Side-chain replacements in a minibinder against nucleoside 2-deoxyribosyltransferase

The target was nucleoside 2-deoxyribosyltransferase: MKKYVYLAGPIAGCTADEGNSWRYLVQDRLPHNIIGISPLRCEPLKKGMVYTDDGATDPMWSDARAINAKNWLDTESSDLVLAYLPKYMNDRRPSIGTIIEIGWAIGLRKPLIVVSDDEYMMEHPLIQRNASWRLDNLDDAVEVIIGLFNDYVNPQQEGMLRG

The starting design was a 64-residue minibinder: EPLAAQYNPQYLVDRLEFLLGEVAKNPSLSEEEKAREGQARRERMAAKYFETLEALYEFLRKYA

Modelled complex:
């Protein structure tokens, strides 16, 4: 049975490499039954460009309401949220979208992993008290995800690893 | 319908090219190891998004 992990993190102000590389690496390391959902999956970046807040390809429908709806649906439909907030990206341009998605995950009671090397961010009361895991590297986050979905056997869900 | 149908095709091409590039530039891998690791990425993407390796190769002929 497939599990979906929403890959929340900086987008606006990022190059294609900055927005996609960490998401691609996480997706590659997840086993076949765990799907990392990137918010960038529908809109590849043209060469030489930087992602903007309105990233959609159709000018008529590419507004804040459409972006908000897609990100909400991705968050609400996921089995877990992985939020990546590295200090160097956040210091350059704070990711308000990611903070909002963290808030959605908390309110929806989704399992939430926050990955950041930013001590100020990680000690914020809402992060400290509400994140299911607070980690400083993505490798550990992948291990938690695999352990949770593939190694943990809930007594009421015997055979959950069968398709 | 395979999962790939829910994606912009260029996103999946870009993702595979990135992963193959990371393998190709890894100084800790021999040429044989690079070939094996590159094929492993193709196989994982096929299994996860296309169902078969043949479907992935057809997709790459069309969009890559």
């Amino acid at each position: 049975m497939k599990k979906y992990v929403y890959l929340a993190g900086p987008i606006a102000g990022c190059t294609a490499d900055e927005g996609n590389s960490w998401r691609y690496l996480v997706q590659d390391r997840l086993p076949h039954n765990i799907i990392g959902i990137s918010p960038l999956r529908c809109e590849p970046l043209k060469k030489g460009m930087v992602y903007t807040d309105d990233g959609a390809t159709d000018p008529m429908w590419s507004d804040a309401r459409a972006i908000n709806a897609k990100n909400w649906l991705d968050t609400e439909s996921s089995d877990l949220v992985l939020a990546y907030l590295p200090k160097y990206m956040n210091d350059r341009r704070p990711s308000i979208g990611t903070i909002i998605e963290i808030g959605w995950a908390i309110g929806l009671r989704k399992p939430l992993i926050v990955v950041s090397d930013d001590e100020y961010m990680m000690e914020h009361p809402l992060i400290q008290r509400n994140a299911s895991w607070r980690l400083d590297n993505l490798d550990d986050a992948v291990e938690v995800i695999i352990g949770l979905f593939n190694d943990y056997v809930n007594p009421q869900q015997e055979g959950m690893l069968r398709g | 319908e395979p999962l790939a149908a829910q994606y912009n095709p260029q996103y999946l091409v870009d993702r595979l090219e990135f992963l193959l590039g990371e393998v190709a530039k890894n100084p800790s891998l021999s040429e044989e190891e690079k070939a094996r690791e590159g094929q492993a990425r193709r196989e994982r993407m096929a299994a996860k998004y296309f169902e078969t390796l043949e479907a992935l190769y057809e997709f790459l002929r069309k969009y890559a």

Every structure and binding outcome described here was predicted by computation, and none was measured.

1. The first step put threonine in place of Phe18, whose ring projected from the binder's first helix onto the target's Ser21, Tyr24 and Leu25. This was predicted to weaken binding severely. The variant could not be placed reliably on the target, probably because a small, polar side chain cannot cover the surface that the ring had buried.

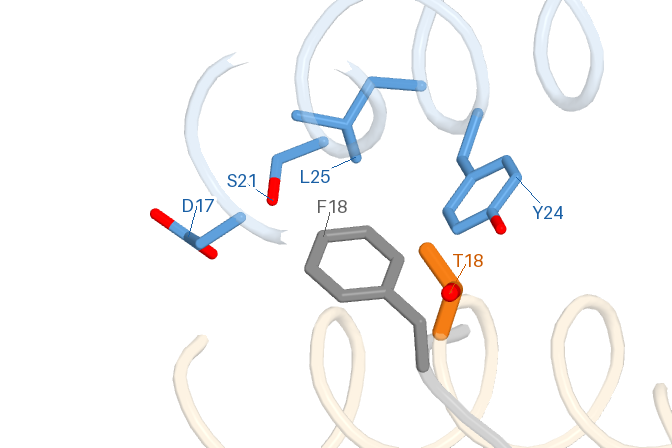
Threonine (orange) in place of binder Phe18 (gray), overlaid on the earlier pose, with target Asp17, Ser21, Tyr24 and Leu25 in blue. Each close-up shows one of several predicted models, with close polar atoms joined by dashes; the text counts only contacts that most of the models share.

2. Arginine was tried in place of Phe18, taking the same ring off the same target patch. It greatly underperformed the starting design in silico. No dependable binding mode emerged, which suggests that a long, charged side chain was no substitute for a flat, nonpolar face.

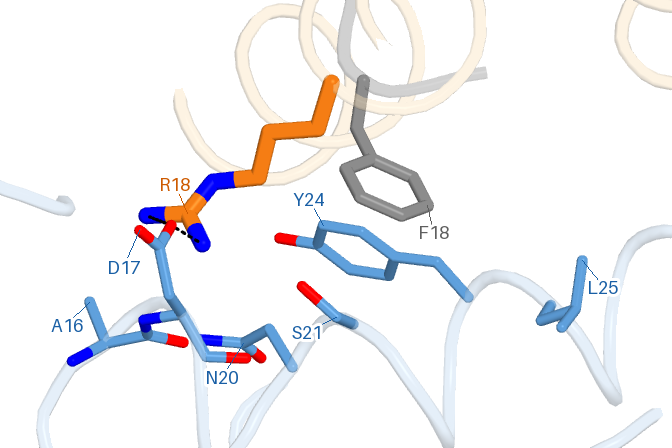
Arginine in place of binder Phe18, with target residues including Ser21, Tyr24 and Leu25.

3. Proline went in place of Asp14, a first-helix residue that only grazed the target's Tyr24 and Pro44. The replacement was predicted to be highly damaging, and the binder's position became uncertain. Proline lacks the amide hydrogen needed within a helix, so it probably distorted the segment carrying the binder's Tyr11 and Phe18.

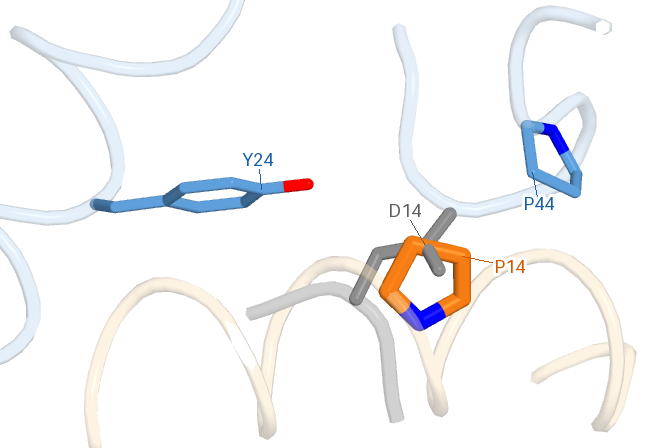
Proline in place of binder Asp14, overlaid on the earlier pose, with target Tyr24 and Pro44.

4. Next came aspartate in place of Glu22, a first-helix residue with no consistent target contact. This was expected to enhance affinity greatly, and the variant became the working design. Asp22 just brushed the target's Leu25, while the binder's Glu37 now lay near the target's Asp28, an ordinarily repulsive pairing. These contacts did not explain the gain.

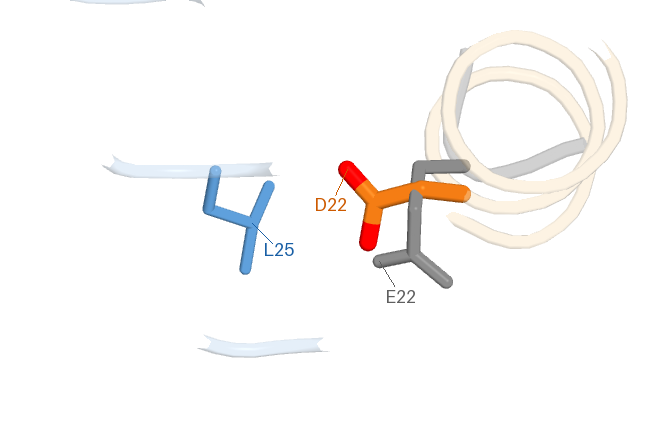
Aspartate in place of binder Glu22, with target Leu25.

5. On the second helix, lysine was put in place of Arg44, which formed a salt bridge with the target's Asp28. Predicted binding diminished sharply, so arginine stayed. Lys44 hydrogen-bonded to the backbone of Asp28 but made no salt bridge, and renewed contacts from the binder's Asn8 to the target's Arg41 and Cys42 did not compensate. Pairing with the carboxylate apparently needed arginine's reach and shape as well as its charge.

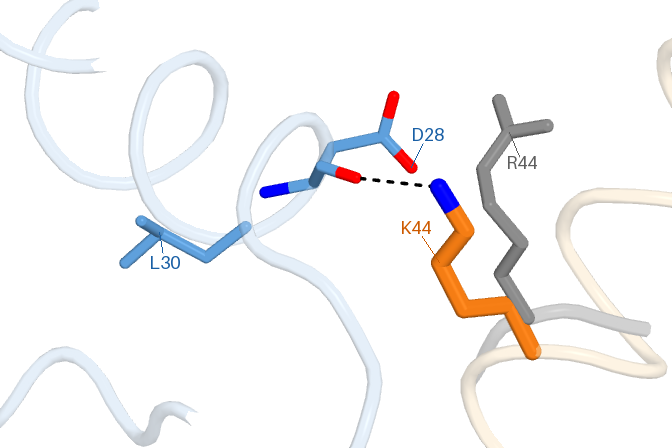
Lysine in place of binder Arg44, with target Asp28 and Leu30.

6. This step introduced glutamate in place of Gly21, which sat in the first helix without a regular partner on the target. It was predicted to strengthen binding and joined Asp22 in the working design. Glu21 formed a salt bridge with the target's Lys47. That attraction may have helped, as may removing a flexible glycine from a helix.

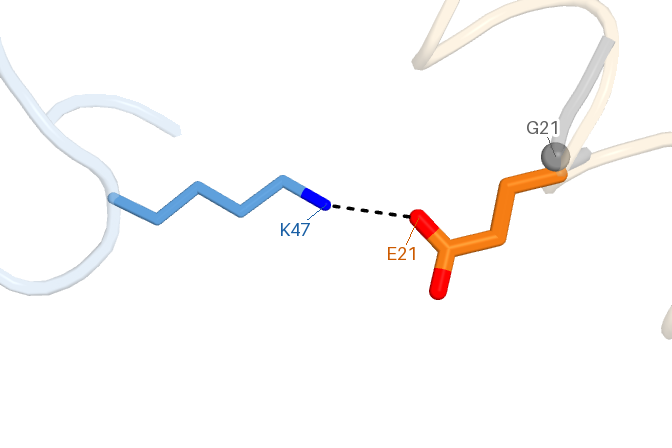
Glutamate in place of binder Gly21, with target Lys47.

7. Arginine went in place of Leu19, which rested against the target's Tyr24 and Asp28. The replacement was expected to reduce affinity drastically, and no well-defined complex was obtained. Despite the nearby acid, this first-helix site probably needed a compact, nonpolar group, and arginine may have crowded the binder arginines already around Asp28.

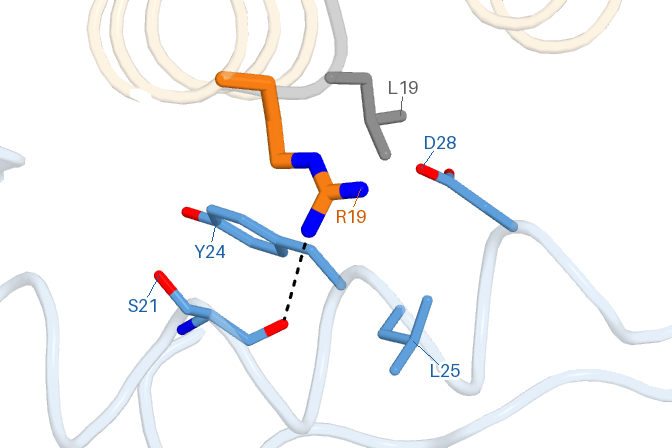
Arginine in place of binder Leu19, with target Ser21, Tyr24, Leu25 and Asp28.

8. Methionine was tried in place of Arg15, a first-helix residue that lay against the target's Tyr24 and hydrogen-bonded to its Gln27. The variant outperformed the working design in silico, and the replacement was carried forward. Met15 gave up the hydrogen bond and packed against both residues. A flexible, nonpolar chain probably suited the tyrosine ring while avoiding the cost of partly burying a charge.

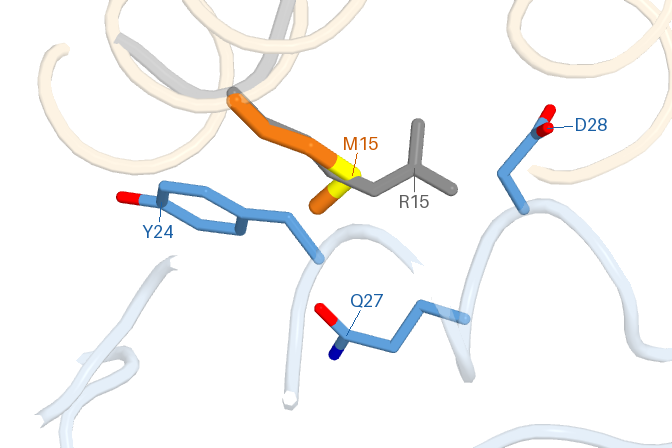
Methionine in place of binder Arg15, with target Tyr24, Gln27 and Asp28.

9. Near the start of the first helix, isoleucine went in place of Gln10, which leaned on the target's Pro44. This was predicted to weaken binding. Ile10 still met Pro44, so the more hydrophobic side chain found no new partner. The binder's Lys48 lost its hydrogen bond to the backbone of the target's Pro31, but that distant change was not a clear explanation.

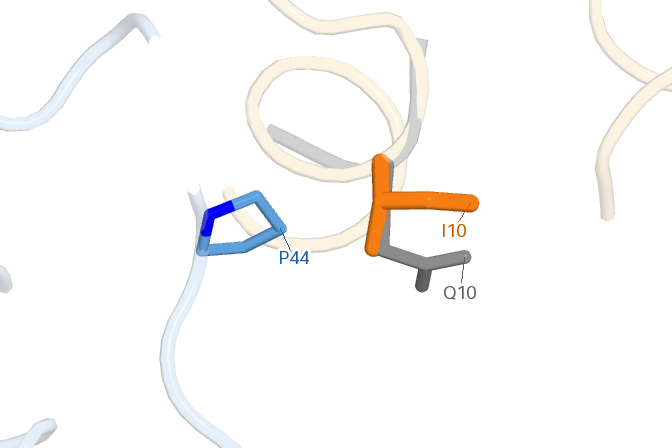
Isoleucine in place of binder Gln10, with target Pro44.

10. Tryptophan was put in place of Tyr11, which reached from the first helix to the target's Tyr24, Ser38, Leu40 and Arg41 and hydrogen-bonded to its Gln27. The variant underperformed in silico. Trp11 kept the packing, added the target's Pro44, and exchanged the Gln27 bond for bonds to Asn20 and the Leu40 backbone, while the binder's Tyr49 took up Gln27. The larger ring may have fitted less comfortably despite its added contacts.

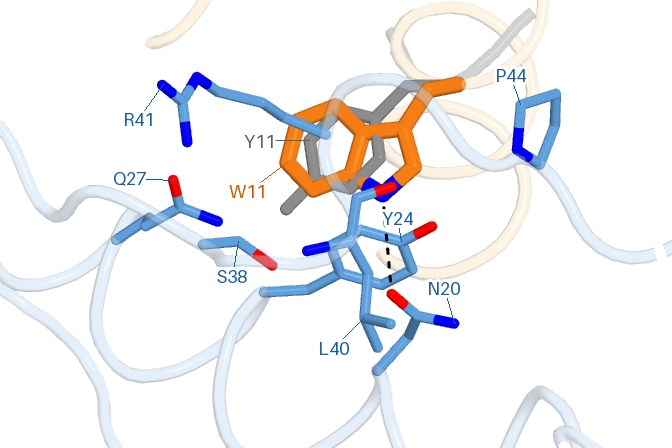
Tryptophan in place of binder Tyr11, with target residues including Asn20, Tyr24, Gln27 and Leu40.

11. Alanine went in place of Val23, a first-helix residue with no lasting hold on the target. The replacement was predicted to be severely damaging and left no trustworthy model of the complex. Target contacts did not account for this. Valine may instead have supported the packing between the binder's own helices.

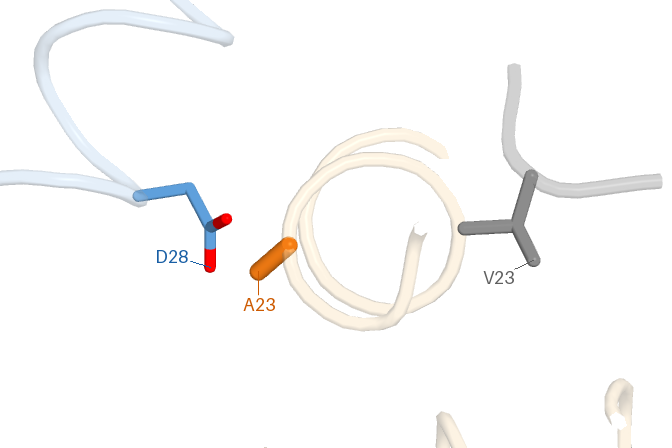
Alanine in place of binder Val23, overlaid on the earlier pose, with target Asp28.

12. Arginine was tried in place of Tyr11, removing the ring from the target's Tyr24, Ser38, Leu40 and Arg41. This was expected to reduce affinity. Arg11 lay along the target's Arg41 and Leu45, hydrogen-bonding to Tyr51 and the backbones of Leu40, Glu43 and Pro44. It left Tyr24 to the binder's Asp14, and the binder's Leu19 slipped off the target's Leu25. The new polar bonds probably did not repay the lost nonpolar packing.

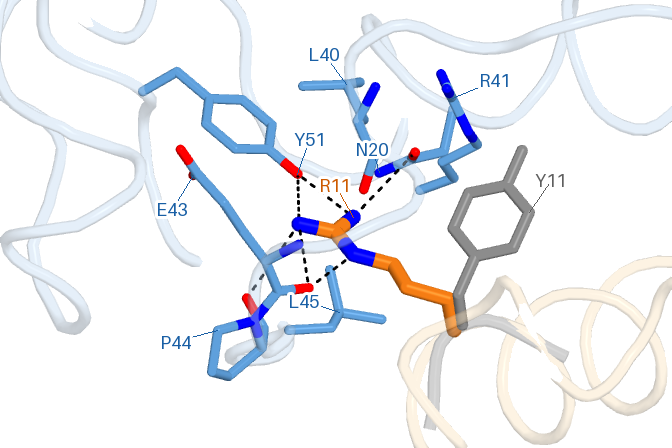
Arginine in place of binder Tyr11, with target residues including Leu40, Glu43, Pro44 and Tyr51.

13. On the second helix, threonine went in place of Tyr49, which made only glancing contact with the target's Gln27. The replacement was predicted to diminish binding. Thr49 had no stable target contact, and the neighboring Lys48 lost its hydrogen bonds to the target backbone at Pro31 and Ile34, bonding at Asp28 instead. Tyrosine may have mattered indirectly, by helping to position that lysine.

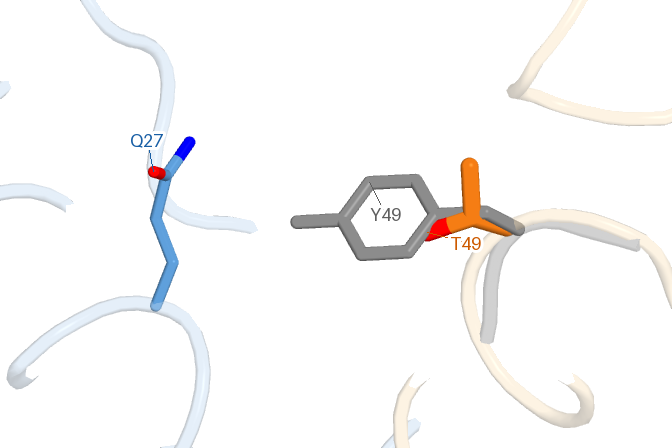
Threonine in place of binder Tyr49, with target Gln27.

14. Aspartate was put in place of Glu21, which by now only skimmed the target's Lys47. It was predicted to be tolerated, with no clear gain, and glutamate stayed. Asp21 made no persistent target contact. The benefit in step 6 therefore probably owed more to losing glycine or adding negative charge than to a particular salt bridge.

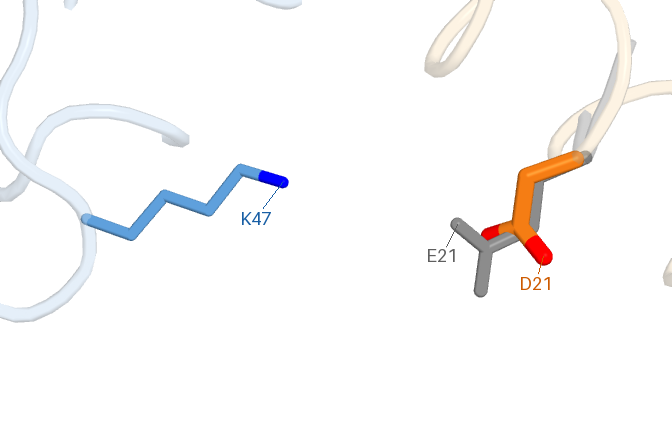
Aspartate in place of binder Glu21, with target Lys47.

15. Methionine went in place of Tyr11, removing both the ring and its hydrogen bond to the target's Gln27. Predicted binding was essentially unchanged, and tyrosine was retained. Met11 packed against the target's Tyr24, Leu40 and Arg41. The binder's Tyr7 and Asp14 gained hydrogen bonds to Gln27 and Tyr24 respectively, while some packing on the target's Pro44 and Leu25 was lost. An uncharged, largely nonpolar side chain smaller than tryptophan seemed sufficient here.

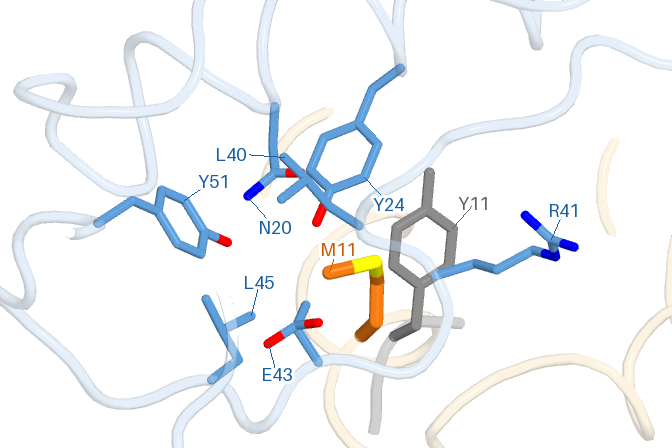
Methionine in place of binder Tyr11, with target residues including Tyr24, Leu40 and Arg41.

16. Phenylalanine in place of Tyr49 removed just the hydroxyl from a side chain lightly touching the target's Gln27. The variant underperformed the working design in silico. Phe49 kept that light touch, but the binder's Lys48 came away from the target's His32 and again lost its bonds to Pro31 and Ile34. The ring alone was apparently not enough to keep this region seated.

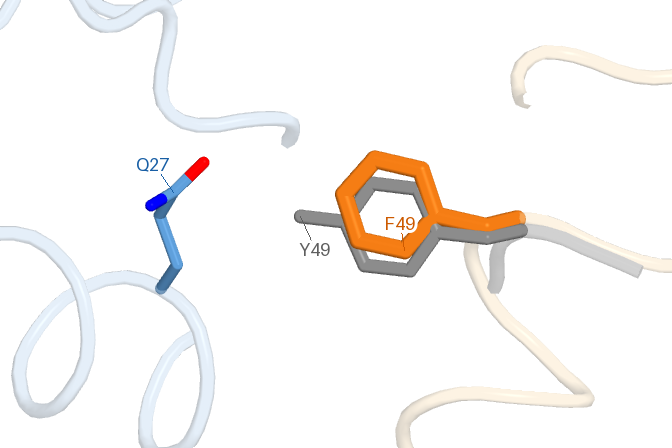
Phenylalanine in place of binder Tyr49, with target Gln27.

17. In the binder's opening loop, glutamine went in place of Tyr7, which lay against the target's Arg41. The replacement was predicted to be neutral and was not kept. Gln7 scarcely reached Arg41, suggesting that the ring's packing contributed little. The binder's Lys48 also lost its bond to the target's Pro31, so that loss alone was unlikely to explain step 9.

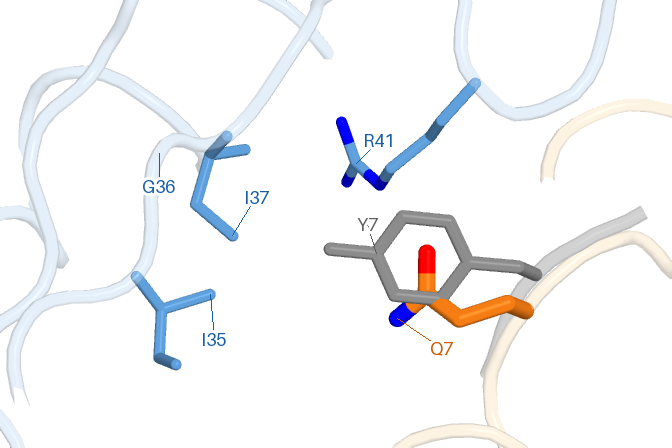
Glutamine in place of binder Tyr7, with target Ile35, Gly36, Ile37 and Arg41.

18. Arginine was tried in place of Asp22, which had only marginal contact with the target's Leu25. This was predicted to weaken binding greatly. Arg22 settled onto Leu25 as the binder's Leu19 lost it, and the binder's Asn8 shifted from the target's Pro44 to Glu43. Since glutamate had also fared much worse than aspartate, a long side chain here may disturb how the helix sits.

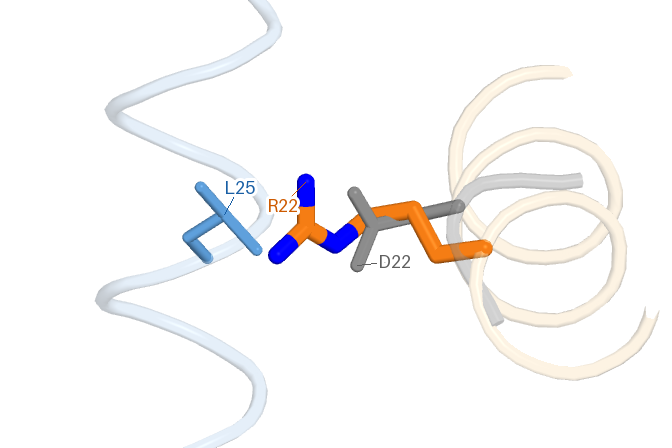
Arginine in place of binder Asp22, with target Leu25.

The best design carried methionine in place of Arg15, glutamate in place of Gly21 and aspartate in place of Glu22. It far outperformed the starting design in silico, and its interface was predicted with confidence.

Its sequence was: EPLAAQYNPQYLVDMLEFLLEDVAKNPSLSEEEKAREGQARRERMAAKYFETLEALYEFLRKYA

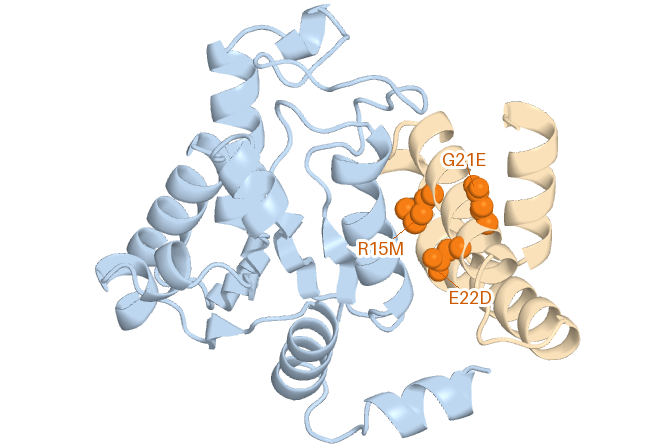
The whole final complex, with the target in pale blue, the binder in pale orange and the replaced side chains as orange spheres.

Against this target, the predictions favored a largely nonpolar helical face over the target's Tyr24 and Leu25. On the binder, that meant phenylalanine at 18, leucine at 19, methionine at 15, and tyrosine or methionine at 11. Arginine was the poorer choice at each of these positions, as were threonine at 18 and tryptophan at 11.

The favored second helix supplied polar contacts. The binder's Arg41 and Arg44 paired with the target's Asp28, and lysine was a poor substitute at 44. The binder's Lys48 bonded to the target backbone at Gln27, Leu30, Pro31 and Ile34, apparently helped by an intact tyrosine at 49.

Around the binder's edges, the predictions favored a short aspartate at 22, an acidic residue over glycine at 21, and glutamine over isoleucine at 10, while position 7 tolerated glutamine. They argued strongly against proline at 14 and alanine at 23, even though the original residues there made little or no contact with the target.